The binder covers a surface built from loops and strands, where two aromatic side chains, a tryptophan and a phenylalanine, lie among charged residues. This surface belongs to the target, a RelE/ParE family toxin of a type II toxin-antitoxin system from Verrucomicrobiota, or possibly one domain of it.

Target sequence: MNGWQFVVHQHALETIDHLRLSDRRQIRAALLRLIEDPWQIPDAEIRPPNDRIYLVKNVRSLRVIYWLDAFAREVYIVRVDCPK

The starting design is a helical minibinder of 81 residues: QSILEKARQGNLTKKEVEEVMVEKLEEIIKKIKSKEELRKKGKNIIKQLMIAIKNYKFNLKKEDLKEIEEKLKEVIKKYLQ

Co-folded model of the target and the binder:
């Protein structure tokens, strides 16, 4: 492991806890891939004015919203969007 | 006071931010297996490093950010020689 770890915000954790098992497994796999290669090309960016730039990784029908703390070597999982 | 603690307080100078980002870039490049892979990925890597800087809300001018980005491009060019 390259010294990176993920940090899961409470809102994201609550969403993950309510997912079906198959979706939760896919989210976990995606997070592990993110810490293995944090600099991978994201599927999208969210650029709110006067706020942090967030990155998006699509996982089946779900979206993982994250940002990279390069100084702390953390992938910060802010939210998991579940369209249904 | 550690570099991480200074960063979290927004207290890194332009030079310190530049040095940390060059170090991070070189660590990334060491994991890249070929110059061809570096050519394909280099632009995205710089973009993501600049996003990481912007997300820390350092007290840096637009000019300072531009200079850091150009330095990162120079480092990649050196490895592509």
């Amino acid at each position: 492991m390259n010294g990176w770890q993920f940090v899961v915000h409470q809102h994201a954790l609550e969403t993950i806890d309510h997912l079906r098992l198959s979706d939760r497994r896919q989210i976990r796999a995606a997070l592990l891939r993110l810490i293995e290669d944090p600099w991978q090309i994201p599927d999208a960016e969210i650029r709110p004015p006067n706020d942090r730039i967030y990155l998006v990784k699509n996982v089946r029908s779900l979206r993982v919203i994250y940002w990279l703390d390069a100084f702390a070597r953390e992938v910060y999982i802010v939210r998991v969007d579940c369209p249904k | 006071q550690s570099i991480l603690e200074k960063a979290r307080q927004g207290n890194l100078t332009k030079k310190e931010v530049e040095e940390v980002m060059v170090e991070k870039l070189e660590e990334i490049i060491k994991k890249i297996k070929s110059k061809e892979e570096l050519r394909k990925k280099g632009k995205n890597i710089i973009k993501q490093l600049m996003i990481a800087i912007k997300n820390y809300k350092f007290n840096l001018k637009k000019e300072d950010l531009k200079e850091i980005e150009e330095k990162l491009k120079e480092v990649i060019k050196k490895y592509l020689q």

Every structure and binding effect described here is a computational prediction rather than a measurement. Each trial makes one or more replacements in the incumbent, the best design so far, and is compared with it.

The first trial is Asn44Ser, in the binder's third helix. The asparagine donates a hydrogen bond to the backbone of target Trp39 and rests against target Ile41. The variant's predicted binding is on par with that of the starting design, which remains the incumbent. Serine keeps the Ile41 contact without the hydrogen bond, so that bond appears to be worth little.

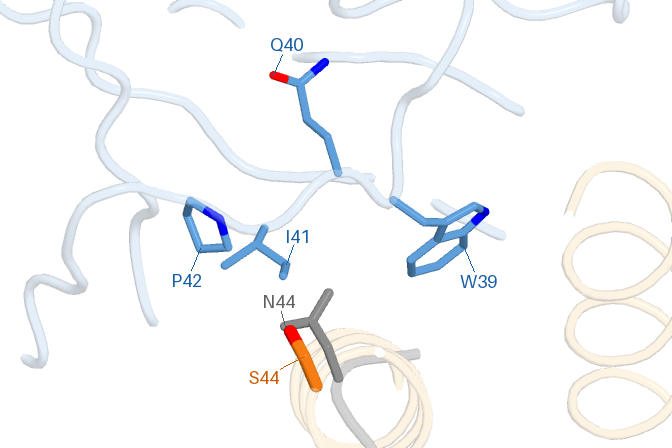
Asn44Ser beside target Trp39, Gln40, Ile41 and Pro42, with the old side chain gray, the new one orange and the target's residues blue. The close-ups each come from a single predicted structure, whose polar contacts are dashed; the text goes by what most predictions agree on, which may be fewer bonds.

Arg8Ala replaces a first-helix arginine that only grazes target Asp69, Ala72 and Glu74. The predicted consequence is weakened binding, and Arg8 stays. Alanine makes no lasting contact. A positive charge near acidic residues may help even when it is loosely placed.

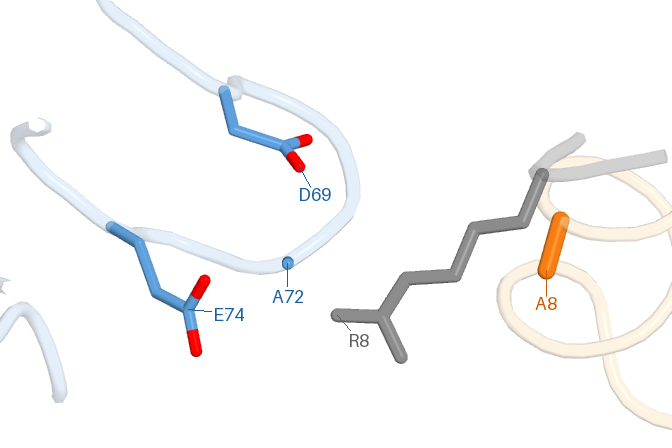
Arg8Ala, shown with target Asp69, Ala72 and Glu74.

Gln48Met changes a third-helix residue lying against target Trp39 and Leu55. Here, modelled binding stays where it was, and the incumbent stands. Methionine keeps Trp39 and trades Leu55 for target Gln40 and Pro42, apparently an even exchange.

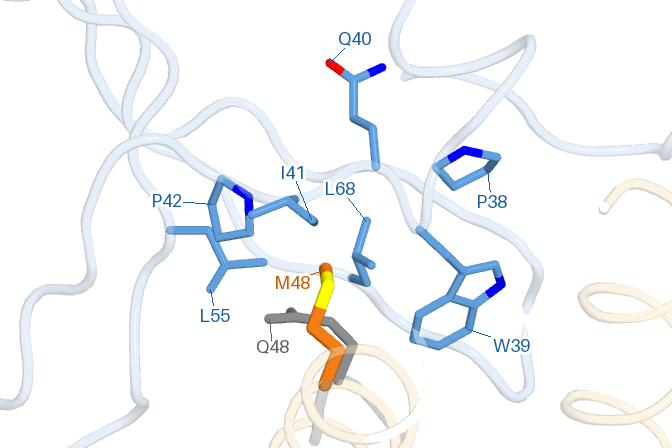
Gln48Met among target residues including Trp39, Gln40, Pro42 and Leu55.

Lys24Val falls in the second helix, where the lysine forms a hydrogen bond to the backbone of target Ala70 and sits near target Arg73. With this replacement, binding is predicted to improve, and the variant becomes the incumbent. Valine gives up the hydrogen bond and leans on target Trp39. The gain probably comes from covering the aromatic ring, from ending the repulsion between two positive charges, or from both.

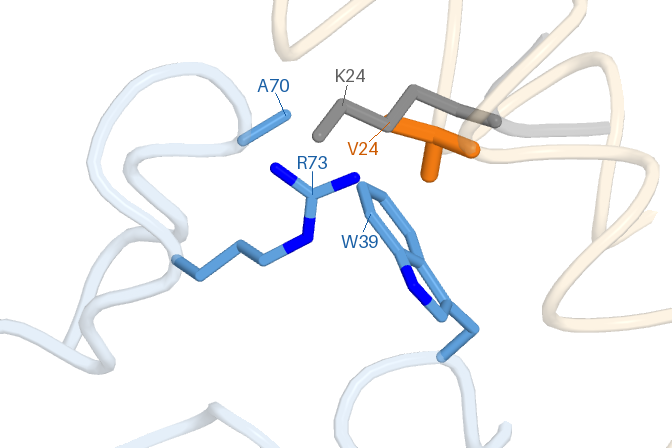
Lys24Val, shown with target Trp39, Ala70 and Arg73.

Lys57Ala shortens a binder loop residue that brushes target Asn50, Asp51 and Arg52. The computed effect is unfavorable for binding, so Lys57 is retained. Alanine has no steady partner on the target. As with binder Arg8, a loose attraction to an acidic residue, here Asp51, may have been lost.

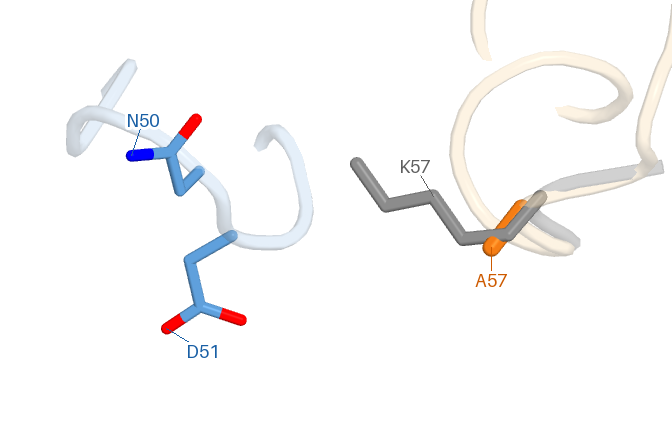
Lys57Ala near target Asn50 and Asp51.

The next trial pairs Glu27His with Lys57Tyr. Glu27, in the second helix, forms a salt bridge with target Arg73, while Lys57 lightly touches the target around Asp51. This variant's predicted binding is far weaker than the incumbent's, and it is set aside. The model cannot place the binder with confidence, so there are no new contacts to interpret, and neither replacement can be singled out.

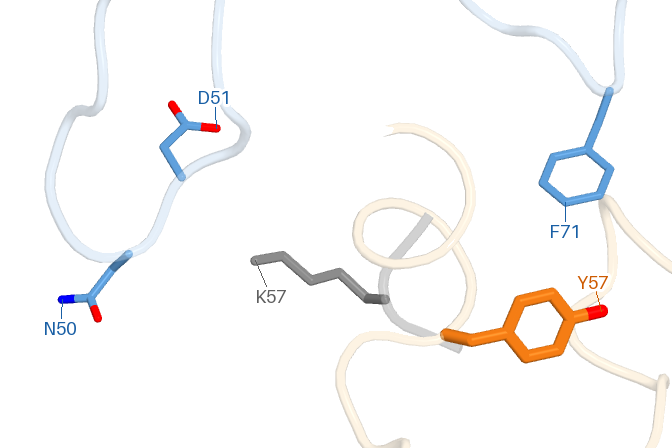
Lys57Tyr, shown with target Asn50, Asp51 and Phe71.

Glu69Arg reverses a charge in the fourth helix, at a position with no regular target contact. The computed consequence is preserved binding, and the incumbent is unchanged. Arginine finds no partner either, which suggests that this charge is too remote to matter.

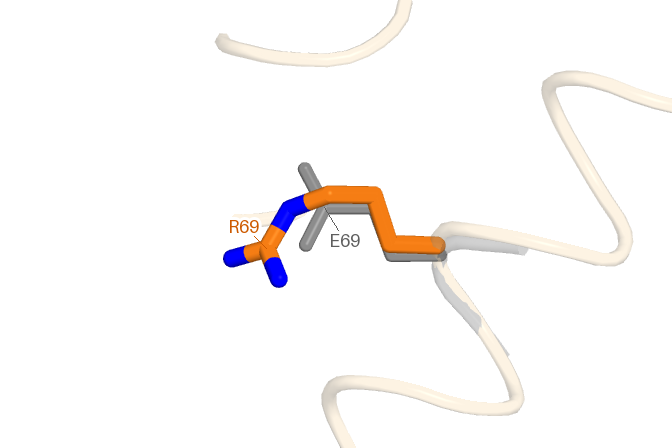
Glu69Arg, with no target residue near enough to be drawn.

Glu27Gln now accompanies Lys57Tyr, again altering the partner of target Arg73 and the lysine near target Asp51. Modelled binding gets far worse, and neither replacement is kept. Glutamine makes no stable contact, tyrosine lies against target Phe71, and binder Asn55 stops packing on target Ile53. Losing the salt bridge is a plausible cause, but both paired trials contain Tyr57, and removing Lys57 is unfavorable by itself.

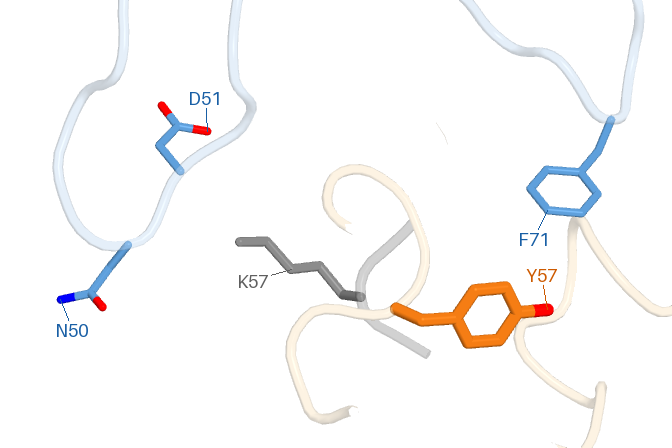
Lys57Tyr, shown with target Asn50, Asp51 and Phe71.

Gly42Ala and Tyr56Ala come together in the third helix. The glycine has no steady target contact, whereas the tyrosine touches target Asp69 and Phe71 and forms a hydrogen bond with the aspartate. With both introduced, binding is expected to improve, and this design becomes the incumbent. Ala42 stays clear of the target, and Ala56 keeps only Phe71. Binder Asn55 shifts its packing from target Ile53 to Trp67, binder Leu4 leaves Phe71, and binder Lys57 approaches the like charge of target Arg52. Alanine favors a helix more than glycine does, and removing the tyrosine may let the binder settle differently, but the credit cannot be divided.

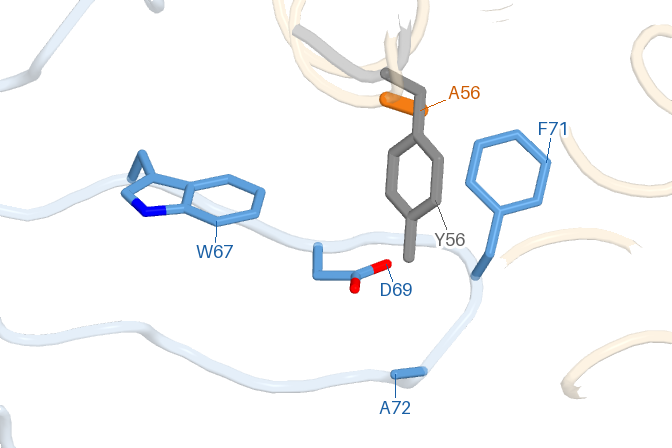
Tyr56Ala, shown with target Trp67, Asp69, Phe71 and Ala72.

Arg8His is combined with Ala52Val. In the incumbent, Arg8 forms a salt bridge with target Glu74, and Ala52, in the third helix, rests on target Trp39. The predicted effect is neutral for binding, so neither is adopted. Histidine makes a hydrogen bond with target Asp69, and valine adds target Ala70 and Phe71 to its Trp39 contact. Binder Leu4 and Val24 gain contacts, while binder Asn55 and Ala56 lose some. These changes may simply cancel.

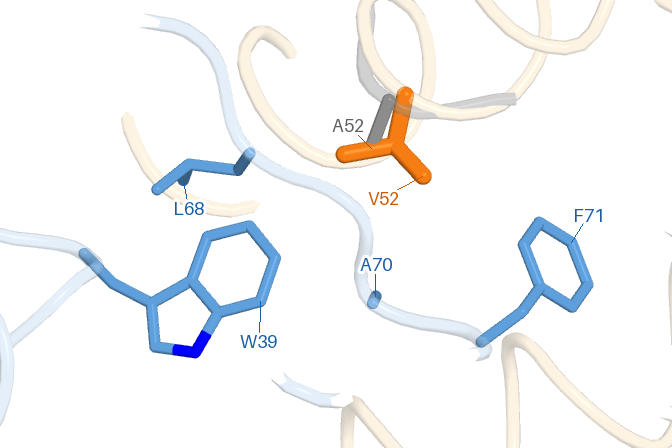
Ala52Val, shown with target Trp39, Leu68, Ala70 and Phe71.

Gln48Leu returns to a glutamine that now touches target Trp39 and Pro42. The variant's predicted binding is stronger than the incumbent's, and it takes over. Leucine holds both contacts and also reaches target Leu55. A nonpolar side chain should suit these neighbors, yet methionine brought no gain in an earlier design, so leucine's branched shape may matter too.

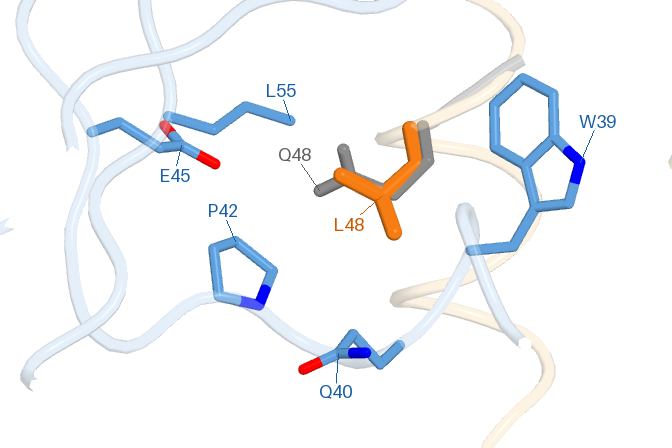
Gln48Leu among target Trp39, Gln40, Pro42, Glu45 and Leu55.

Ile28Arg replaces a second-helix residue packed against target Trp39. The modelled consequence is weakened binding, and Ile28 stays. Arginine still touches Trp39 and adds a salt bridge with target Asp37, while binder Asn55 loses target Trp67. The new bridge perhaps fails to repay the cost of putting a charge against the ring.

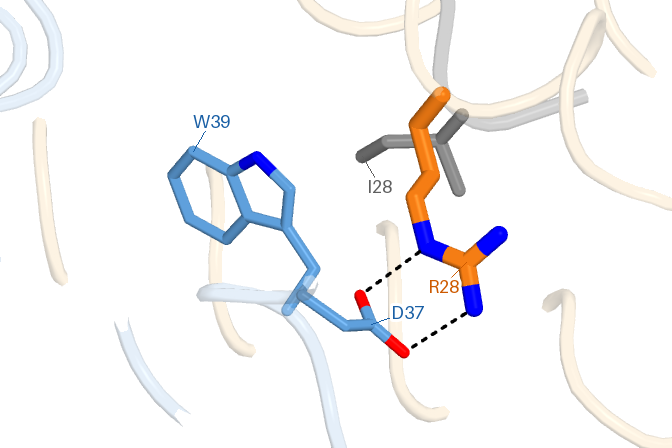
Ile28Arg beside target Asp37 and Trp39.

Ala52Leu enlarges the small side chain resting on target Trp39. Computed binding gets far worse, and the alanine is kept. Leucine touches target Trp39, Ala70 and Phe71, as valine did, but binder Leu4 comes away from target Ala72 and binder Leu12 from Phe71. Binder Lys54 also replaces binder Lys47 near the like charge of target Arg47. The space probably tolerates valine, at least alongside His8, whereas leucine pushes the binder out of position.

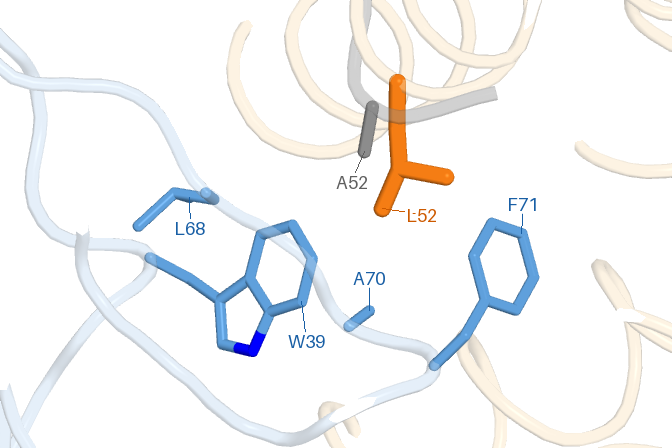
Ala52Leu, shown with target Trp39, Leu68, Ala70 and Phe71.

Ile28Tyr substitutes an aromatic ring for the isoleucine on target Trp39. With it, binding is expected to stay about the same, and the incumbent holds. Tyrosine keeps the contact, and binder Asn44 and Ile45 engage Trp39 as binder Ala52 lets go. Binder Asn55 loses target Trp67 here too, so that loss alone is unlikely to explain the arginine result. Position 28 seems to accept bulk more readily than charge.

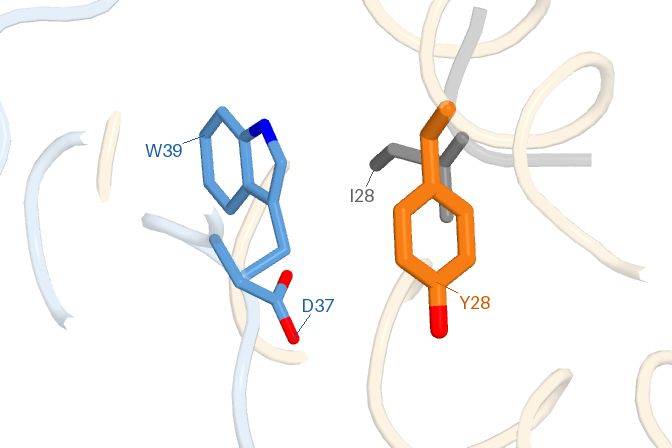
Ile28Tyr beside target Asp37 and Trp39.

Leu48Glu changes the leucine lying on target Trp39, Pro42 and Leu55. The predicted effect is unfavorable for binding, so leucine remains. Glutamate loses Leu55 and sits near the negative charge of target Glu45, although binder Asn55 regains target Ile53. Repulsion and poorer nonpolar packing are the likely costs.

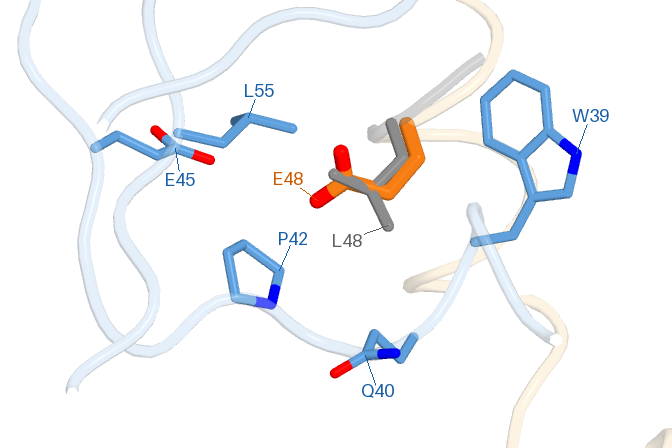
Leu48Glu among target Trp39, Gln40, Pro42, Glu45 and Leu55.

Phe58Val shrinks a binder loop residue that packs against target Phe71. The variant's modelled binding matches the incumbent's, and it is not carried forward. Valine no longer holds any contact with the target. The other binder side chains around Phe71 may cover it well enough.

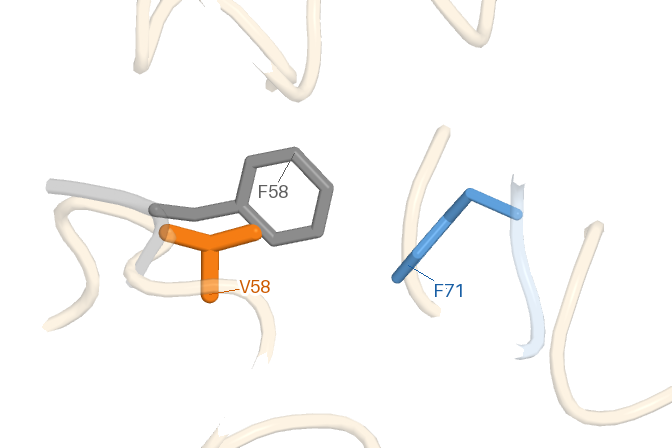
Phe58Val beside target Phe71.

Val20Leu lengthens a second-helix residue that also touches target Phe71. The predicted consequence is weakened binding, and Val20 stays. Leucine touches the same ring, so the contacts do not explain the loss, though crowding is possible.

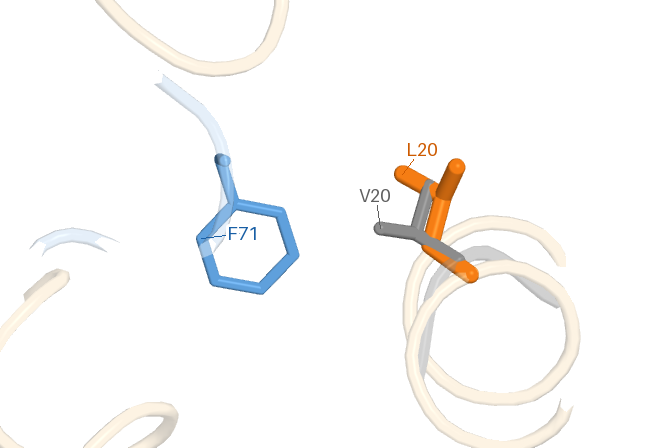
Val20Leu beside target Phe71.

The best design overall carries Lys24Val, Gly42Ala, Gln48Leu and Tyr56Ala. It is predicted to bind far better than the starting design, and its interface is modelled with confidence.

Final sequence: QSILEKARQGNLTKKEVEEVMVEVLEEIIKKIKSKEELRKKAKNIIKLLMIAIKNAKFNLKKEDLKEIEEKLKEVIKKYLQ

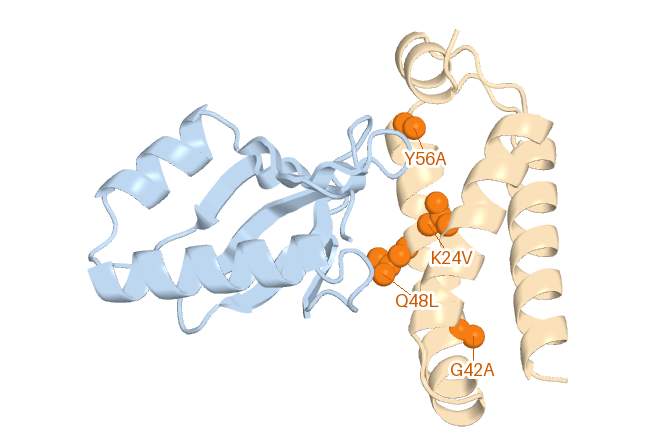
The final complex, with the target pale blue, the binder pale orange and the side chains that differ from the start as orange spheres.

The predictions favor a binder that covers target Trp39 and Phe71 with nonpolar side chains of the right size. Around Trp39, that means valine at binder position 24, isoleucine or tyrosine at 28, leucine at 48 and 49, and a small residue at 52. Around Phe71, the binder uses Ala7, Leu12, Val20, Met21 and Ala56, while the ring of Phe58 appears dispensable. Alanine at 56 is supported only together with alanine at 42.

Around these patches, the predictions favor keeping binder Arg8 by target Glu74 and binder Lys57 in its loop. Binder Glu27, paired with target Arg73, is prudent to keep, although it was never changed alone. The salt bridge from binder Lys47 to target Glu45 and the backbone hydrogen bonds of binder Asn55 to target Arg52 and Ile53 are present but untested. The choices to avoid are lysine at binder position 24, arginine at 28, glutamate at 48, and leucine at 20 or especially 52, where extra contacts come with much weaker predicted binding.